Researcher: Which surface of the target does this nanobody cover? These are the two chains at the start.

Target, a CheW-like protein from Nitrospirillum amazonense: MAEDGVLLTMERTGRERPALREVFIVVTDMSGRRHALAPSFIAGISDADDTAMNACVTLRTGAVLLITESLDALMSRLGACQR

Starting nanobody: QVQLQESGGGLVQAGGSLRLSCAASGRTVSDLFMGWYRQAPGKERELVATISDLGILDYADSVRGRFTIARDNAKNTVYLQMNSLNPEDTAVYYCNAGDVDRRRMRITHYWGQGTQVTVSS

Here is the predicted structure of the unmutated complex.
């Protein structure tokens, strides 16, 4: 029954928050393409140049994405995700 | 070397419209990551809109549905059409060209001089 699934995901006093939130963070790369990344799959973040306007995201696979937001902006979003 | 010339800023009443232009020289705009940024007094510069070298568009949430970025390759110019302006849109607007080297994972940024947009209530 859908109600049982809803009750499990909406426990207000339980140990875990509802499963309604995305576990993924969506980033846009410098081609304009979007990527949904699990925060735990990010190996590192660095500035892409001296302006610090864009971040390089290194994935645990070794792949690197150039994204349209700064390291500071991405770190703020990642902090919100962990809460 | 990329040089950017902005125009179209000015004073406009709330609810009004403006179109900003960014004429580029030195490189073809379709080969660059083009964007508009803005900075209000006492605030950090923020991204407004971008058009990628592939033509893919992105917008800040605060302007989505009101602003439109467009590229005219024949004139080597990028535009920002701003509709339904409100006083919170008041800022200096900057054109940016990002020359992306995906092999080296580097970006070289070029900036225009900025053009003032003032929205009166």
């Amino acid at each position: 029954m859908a109600e049982d699934g809803v009750l499990l995901t909406m426990e207000r006093t339980g140990r875990e928050r509802p499963a309604l939130r995305e576990v993924f963070i969506v980033v846009t790369d410098m081609s304009g393409r979007r990527h949904a990344l699990a925060p735990s799959f990010i190996a590192g973040i660095s500035d892409a140049d001296d302006t610090a306007m864009n971040a390089c995201v290194t994935l645990r696979t070794g792949a690197v994405l150039l994204i349209t937001e700064s390291l500071d902006a991405l770190m703020s979003r990642l902090g919100a995700c962990q809460r | 070397q990329v040089q950017l010339q902005e125009s179209g800023g000015g004073l406009v009443q709330a609810g009004g419209s403006l179109r900003l232009s960014c004429a580029a020289s030195g490189r073809t705009v379709s080969d660059l990551f083009m964007g508009w940024y803005r900075q209000a007094p006492g605030k950090e510069r923020e991204l407004v809109a971008t058009i990628s070298d592939l033509g893919i568009l992105d917008y800040a949430d605060s302007v989505r549905g009101r602003f439109t970025i467009a590229r005219d390759n024949a004139k080597n110019t990028v535009y920002l059409q701003m509709n339904s302006l409100n006083p919170e849109d008041t800022a200096v607007y900057y054109c940016n060209a990002g020359d992306v080297d995906r092999r080296r994972m580097r970006i070289t940024h070029y900036w225009g001089q900025g053009t003032q947009v003032t929205v009166s209530s």

Modeller: It covers a patch with a greasy side and an acidic, polar side. The target's Met30, Val64 and Leu66 offer oily surface; its Ser31, Asn54, Asp49 and Asp50 offer polar groups and negative charge. In the starting model, the binder's Phe33 (CDR1) and Ile107 (CDR3) both rest on the target's Met30, Met105 (CDR3) covers its Val64 and Leu66, and Ser52 (CDR2) hydrogen-bonds to the backbone of its Ser31. The structures are computed too, and every effect on binding is presumably a fair guess by a structure prediction model, not a measurement.

Researcher: Hey, Leu54Ile + Ile107Phe: good idea or bad idea for binding? Leu54, in CDR2, only grazes the target's Ser31 and Arg33, while Ile107 packs against its Met30 and Asn54.

Modeller: Bad idea; predicted binding drops sharply, and the starting design remains the best so far. The model finds no reliable placement for either new side chain. Phe107 may simply be too bulky for Ile107's spot, though the two substitutions can't be separated.

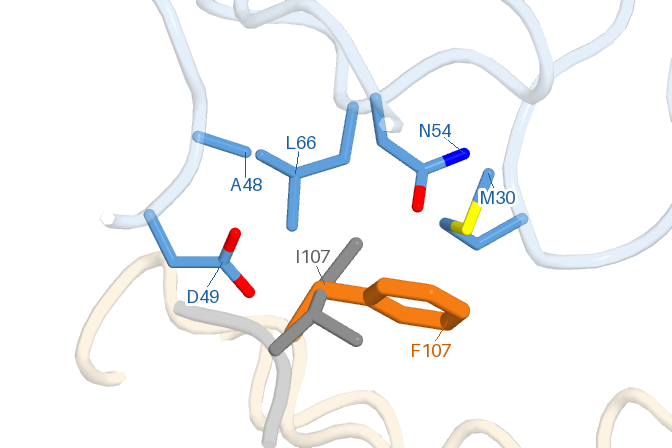
Ile107Phe, with the target's Met30, Ala48, Asp49, Asn54 and Leu66; old side chain gray, new one orange, target residues blue. Throughout, dashed lines are the polar contacts of just the one model drawn; the text goes by what most predictions agree on, which may be fewer bonds.

Researcher: Is predicted binding to the target lower or higher after Phe33Leu + Arg102Lys + Met105Phe? Phe33 sits on the target's Met30 and Thr68, Arg102 (CDR3) hydrogen-bonds to its Ser31 and to the backbone of its Met30, and Met105 covers its Val64 and Leu66.

Modeller: Lower, by a wide margin, so the start is kept. None of the three has a dependable position afterwards. Leu33 lacks the aromatic ring, a possible factor, but three changes came together.

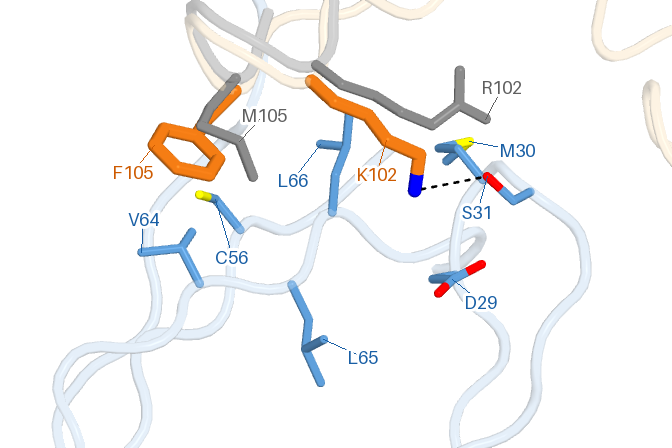
Arg102Lys and Met105Phe, near the target's Met30, Ser31, Val64 and Leu66.

Researcher: Tell me whether the Phe33Ile + Ser52Met + Ile107Asn variant gains or loses affinity for the target. Phe33 and Ile107 make the contacts already described; Ser52 touches the target's Ser31 and hydrogen-bonds to its backbone.

Modeller: It loses affinity, heavily, in the prediction, and nothing is carried forward. The interface can't be read with confidence. Asn107 probably puts a polar group where a greasy one was packed, and Met52 can't replace the serine's hydrogen bond.

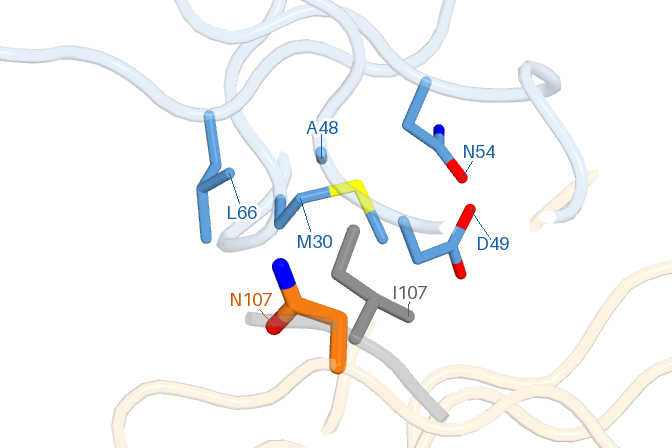
Ile107Asn laid onto the earlier design's pose, with the target's Met30, Ala48, Asp49, Asn54 and Leu66.

Researcher: Phe33Leu + Ile56Val + Asp58Lys: good or bad for binding? Ile56 (CDR2) packs on the target's Gly32, and Asp58 (CDR2) just brushes its Thr28.

Modeller: Bad; binding is predicted to fall a long way, leaving the best design so far as it was. No trustworthy contacts remain to compare. Loss of the ring at 33 is again a plausible contributor, not a proven one.

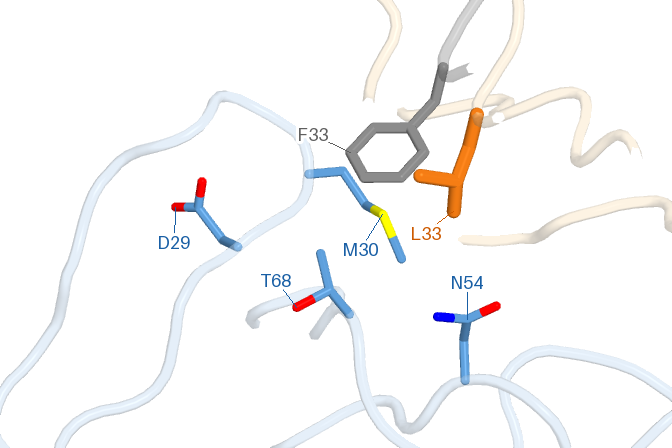
Phe33Leu, with the target's Asp29, Met30, Asn54 and Thr68.

Researcher: Does predicted binding go up or down with Phe33Leu + Val100Ile + Thr108Met? Val100 (CDR3) packs on the target's Met30; Thr108 (CDR3) has no steady contact with the target.

Modeller: Down, and far down; the start still leads. The new side chains have no settled positions. Val100Ile is a mild change, so the missing ring at 33 looks the likelier problem, but the variant doesn't isolate it.

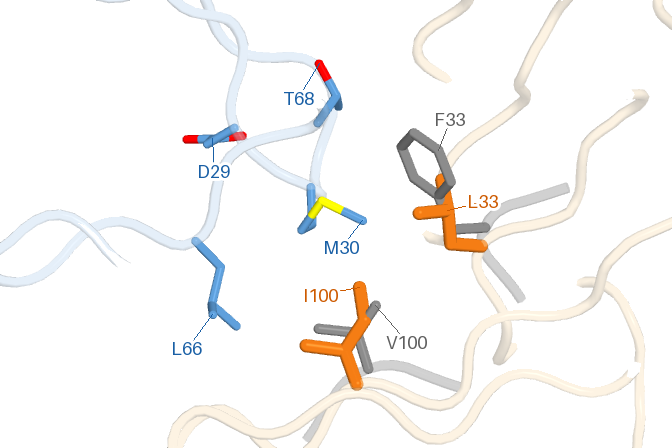
Phe33Leu and Val100Ile, near the target's Met30, Leu66 and Thr68.

Researcher: Does the Phe33Arg + Thr108Arg + His109Asn variant gain or lose affinity? His109 (CDR3) packs on the target's Asp49 and hydrogen-bonds to its Asn54.

Modeller: It is predicted to lose a great deal, and the three substitutions are dropped. The model can't place them reliably. Arg33 would bring a charge to a spot where an aromatic ring lay on the target's Met30, which may be part of the trouble.

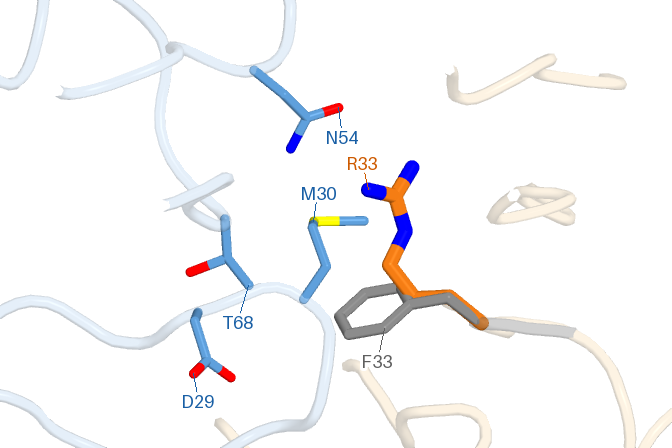
Phe33Arg laid onto the earlier design's pose, with the target's Asp29, Met30, Asn54 and Thr68.

Researcher: Leu54Tyr + Asp58Tyr + His109Gly: good idea or bad? Leu54 and Asp58 touch the target only lightly, while His109 holds its Asp49 and Asn54.

Modeller: Bad idea; a large drop in binding is predicted, and the start stands. The contacts are lost from view. Glycine has no side chain to do the histidine's work, a likely cost, though two bulky tyrosines arrived with it.

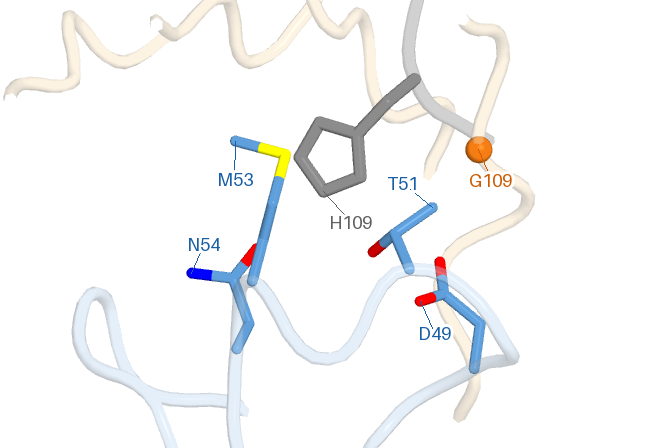
His109Gly, with the target's Asp49, Thr51, Met53 and Asn54.

Researcher: Is binding lower or higher after Phe33Tyr + Ile107Leu? The old pair both pack on the target's Met30, Phe33 also reaching its Thr68 and Ile107 its Asn54.

Modeller: Lower in the prediction, plainly but not drastically, so neither substitution is kept. No firm pose emerges. Both swaps are conservative, and the contacts don't explain the loss.

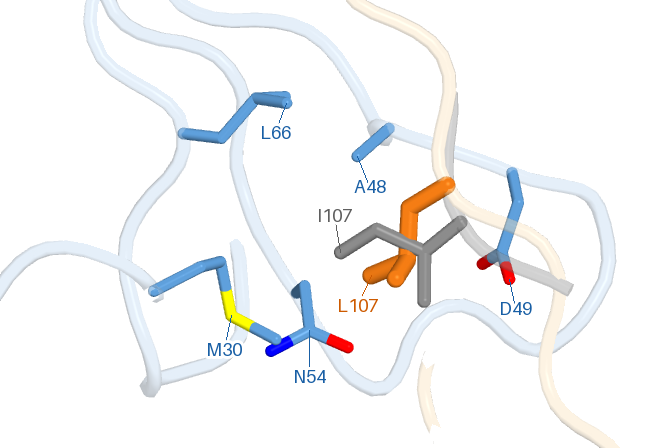
Ile107Leu, with the target's Met30, Ala48, Asp49, Asn54 and Leu66.

Researcher: Does the Phe33Leu + Asp53Thr variant gain or lose affinity? Asp53 (CDR2) lies close to the target's Met30 and Ser31 without gripping either.

Modeller: It loses affinity, by a large predicted step, and the start remains in front. The model can't settle the new side chains. With only a light contact lost at 53, the absent ring at 33 is the stronger suspect.

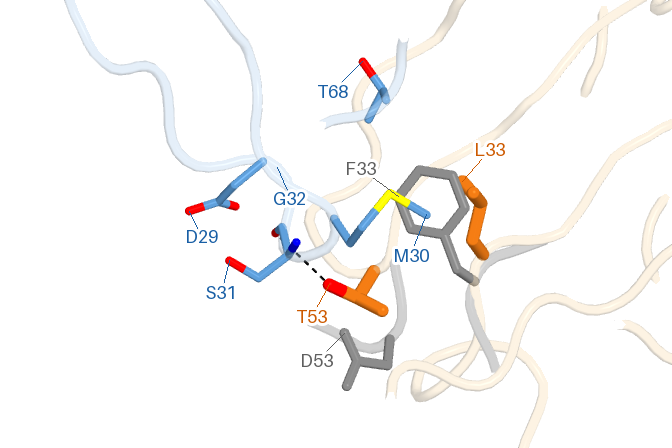
Phe33Leu and Asp53Thr, near the target's Met30, Ser31 and Thr68.

Researcher: Phe33Tyr + Arg102Tyr: good or bad for binding? Arg102 hydrogen-bonds to the target's Ser31 and to the backbone of its Met30; Phe33 packs on its Met30 and Thr68.

Modeller: Good idea; predicted affinity rises strongly, and this variant becomes the best design so far. Tyr33 keeps both of Phe33's contacts. Tyr102 gives up the arginine's hydrogen bonds and packs on the target's Leu66. Elsewhere, the binder's Asp53 now hydrogen-bonds to the target's Ser31, and Ile107 also packs on its Ala48. An aromatic ring probably suits greasy Leu66 better than a charged chain does.

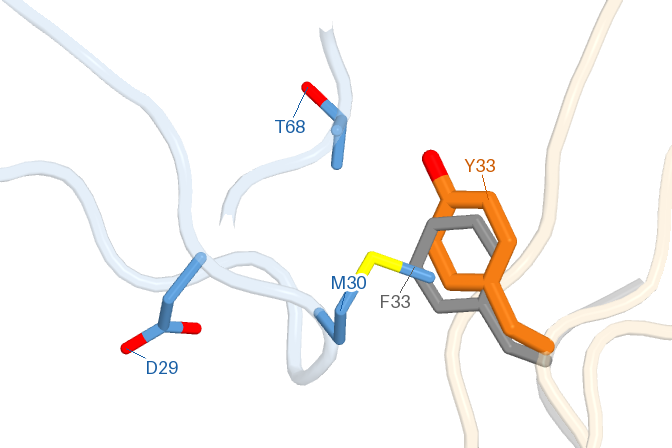
Phe33Tyr, with the target's Asp29, Met30 and Thr68.

Researcher: On that design, is binding lower or higher after Tyr33Gln + Leu54Glu + Arg106Glu? Tyr33 touches the target's Met30 and Thr68, Leu54 its Ser31. Arg106 (CDR3) forms a salt bridge with its Asp50 and hydrogen-bonds to the backbone of its Asp47 and Ala48.

Modeller: Much lower, as predicted, so the Tyr33 and Tyr102 design is retained. The pose is no longer dependable. Glu106 would set negative charge against the target's Asp50, a likely reason, alongside two other changes.

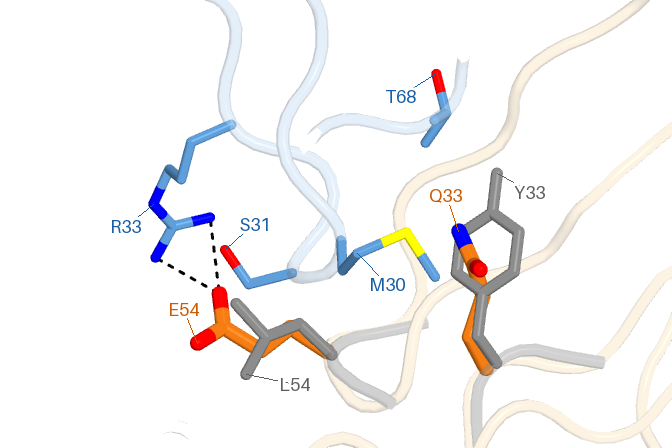
Tyr33Gln and Leu54Glu, near the target's Met30, Ser31, Arg33 and Thr68.

Researcher: Does the Gly98Ala + Met105Pro + Ile107Val variant gain or lose affinity? Gly98 (CDR3) has no steady contact. Met105 covers the target's Val64 and Leu66. Ile107 packs on its Met30, Ala48, Asn54 and Leu66 and pairs backbone to backbone with its Ala48.

Modeller: It gains affinity, by a large predicted margin, and all three are carried forward. Pro105 and Val107 keep their predecessors' contacts, and Ala98 just reaches the target's Met30. Tyr102 now also packs on the target's Val64 and Leu65, and Val100 on its Leu66, while Arg106 stops packing on its Asp49. The fuller greasy contact may explain the gain, but credit can't be divided among the three.

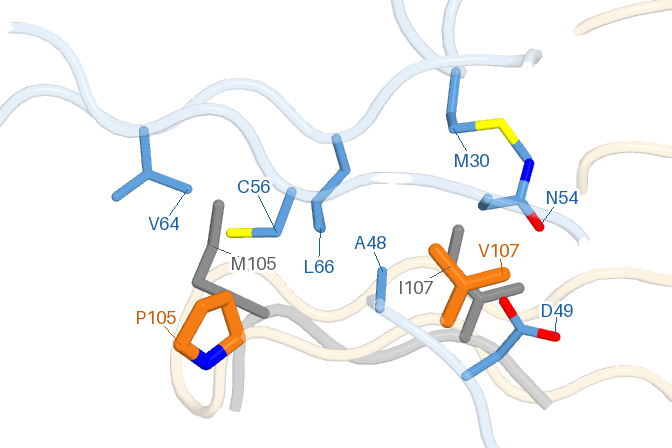
Met105Pro and Ile107Val, near the target's Met30, Ala48, Asn54, Val64 and Leu66.

Researcher: Arg106Met + Val107Gln: good idea or bad? Arg106 has its salt bridge with the target's Asp50, and Val107 the packing and backbone pairing just described.

Modeller: Bad idea; binding is predicted to drop steeply, and the best design so far is untouched. Neither new residue is placed with confidence. Met106 has no charge to offer the target's Asp50, and Gln107 is polar in a greasy spot; either could hurt.

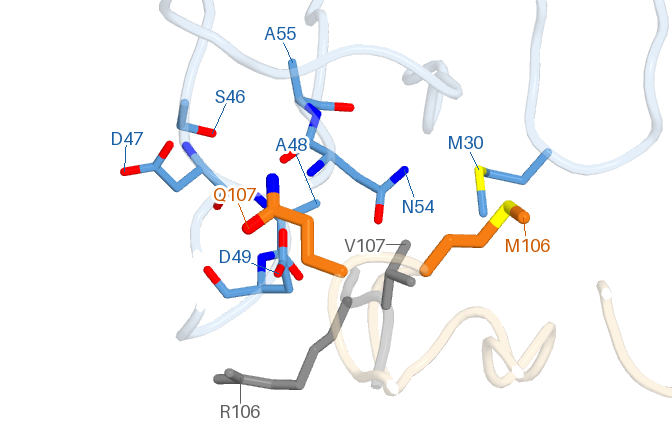
Arg106Met and Val107Gln laid onto the earlier design's pose, near the target's Met30, Ala48, Asp49 and Asn54.

Researcher: Is binding lower or higher after Ile56Thr + Tyr102Phe? Ile56 packs on the target's Gly32. Tyr102 packs on its Val64, Leu65 and Leu66 and hydrogen-bonds to the backbone of Leu66.

Modeller: Far lower in the prediction, so both are rejected. Here the contacts can be read. Thr56 still packs on the target's Gly32, but Phe102 keeps only Leu66. The binder's Asp53 loses its hydrogen bond to the target's Ser31, Leu54 its contact with Arg33, and Val107 its contact with Met30. Phenylalanine lacks tyrosine's hydroxyl, so the lost hydrogen bond at 102 is a reasonable suspect.

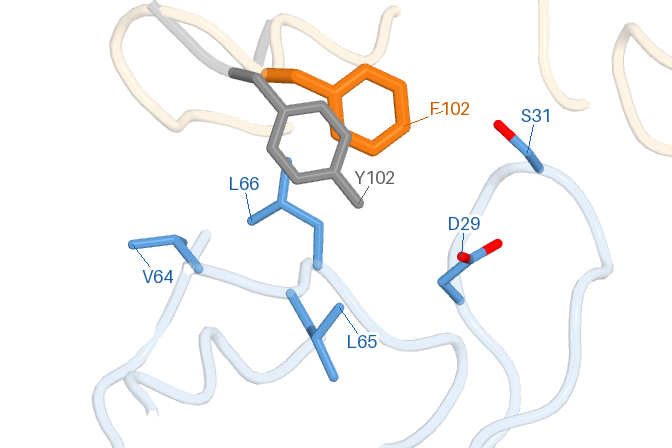
Tyr102Phe, with the target's Asp29, Ser31, Val64, Leu65 and Leu66.

Researcher: Does the Leu54Ile + Tyr102Phe + Pro105Gly variant gain or lose affinity? Leu54 packs on the target's Ser31 and Arg33, Pro105 on its Val64 and Leu66, and Tyr102 is as before.

Modeller: It loses affinity, again by a lot in the prediction, and the best design so far stays. Ile54 keeps only the target's Arg33, Phe102 only its Leu66, and Gly105 merely skims its Ala48, Cys56 and Leu66. Less greasy contact and a missing hydroxyl both fit the drop.

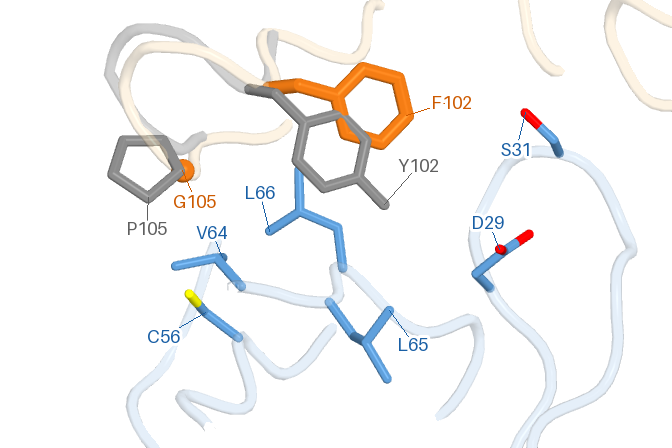
Tyr102Phe and Pro105Gly, near the target's Cys56, Val64, Leu65 and Leu66.

Researcher: And Tyr33His + Pro105Tyr + Arg106Ile: good or bad for binding? Tyr33 rests on the target's Met30 and Thr68, Pro105 on its Val64 and Leu66, and Arg106 pairs with its Asp50.

Modeller: Bad; a large fall is predicted, and none of the three is kept. The model gives no reliable interface. Ile106 can't form the salt bridge, which probably costs something, but the other two changes cloud the picture.

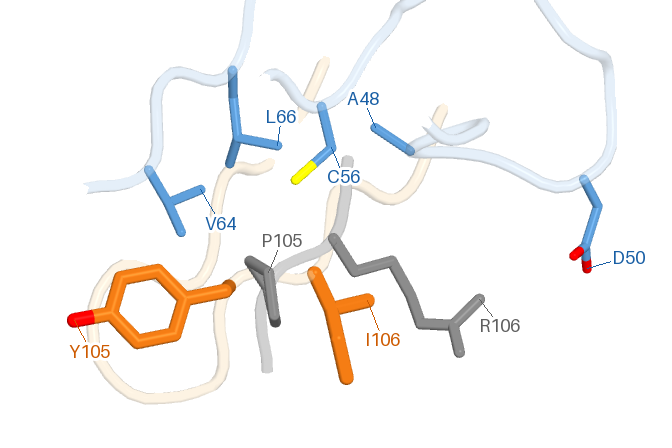
Pro105Tyr and Arg106Ile laid onto the earlier design's pose, near the target's Ala48, Asp50, Val64 and Leu66.

Researcher: So which design finishes on top?

Modeller: The one carrying Phe33Tyr, Gly98Ala, Arg102Tyr, Met105Pro and Ile107Val. It is predicted to bind far better than the start, with a confidently modelled interface.

Final nanobody: QVQLQESGGGLVQAGGSLRLSCAASGRTVSDLYMGWYRQAPGKERELVATISDLGILDYADSVRGRFTIARDNAKNTVYLQMNSLNPEDTAVYYCNAADVDYRRPRVTHYWGQGTQVTVSS

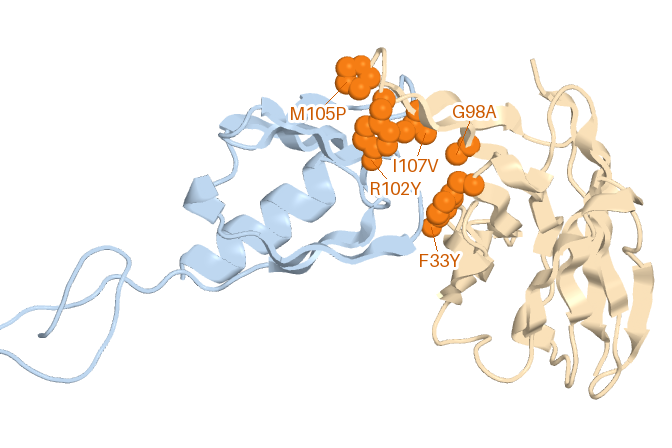
The whole final complex, target pale blue and binder pale orange, with the side chains that differ from the start as orange spheres.

Researcher: What does this target want from a binder?

Modeller: The predictions favor an aromatic residue at binder position 33, against the target's Met30 and Thr68. Phe and Tyr both serve in leading designs, while every variant with Leu, Ile, Arg, Gln or His there falls, always with other changes alongside. At 102, tyrosine is favored over the target's Val64, Leu65 and Leu66; both variants with Phe there fall, which hints that the hydroxyl matters. Position 105 suits a compact greasy residue such as proline, with Gly, Phe and Tyr all appearing in losing combinations.

At 107, Ile or Val fits beside the target's Met30 and Ala48. Polar Asn and Gln, bulky Phe and even Leu come with losses. Arg106 is best left to pair with the target's Asp50, since Glu, Met and Ile all accompany large drops. His109, holding the target's Asp49 and Asn54, and Ser52, on its Ser31, also look worth keeping, on thinner evidence. The things to avoid are polar or charged groups in the greasy contacts, and losing the positive charge that faces Asp50. Since no substitution was tried alone, each of these lessons is a lead to test.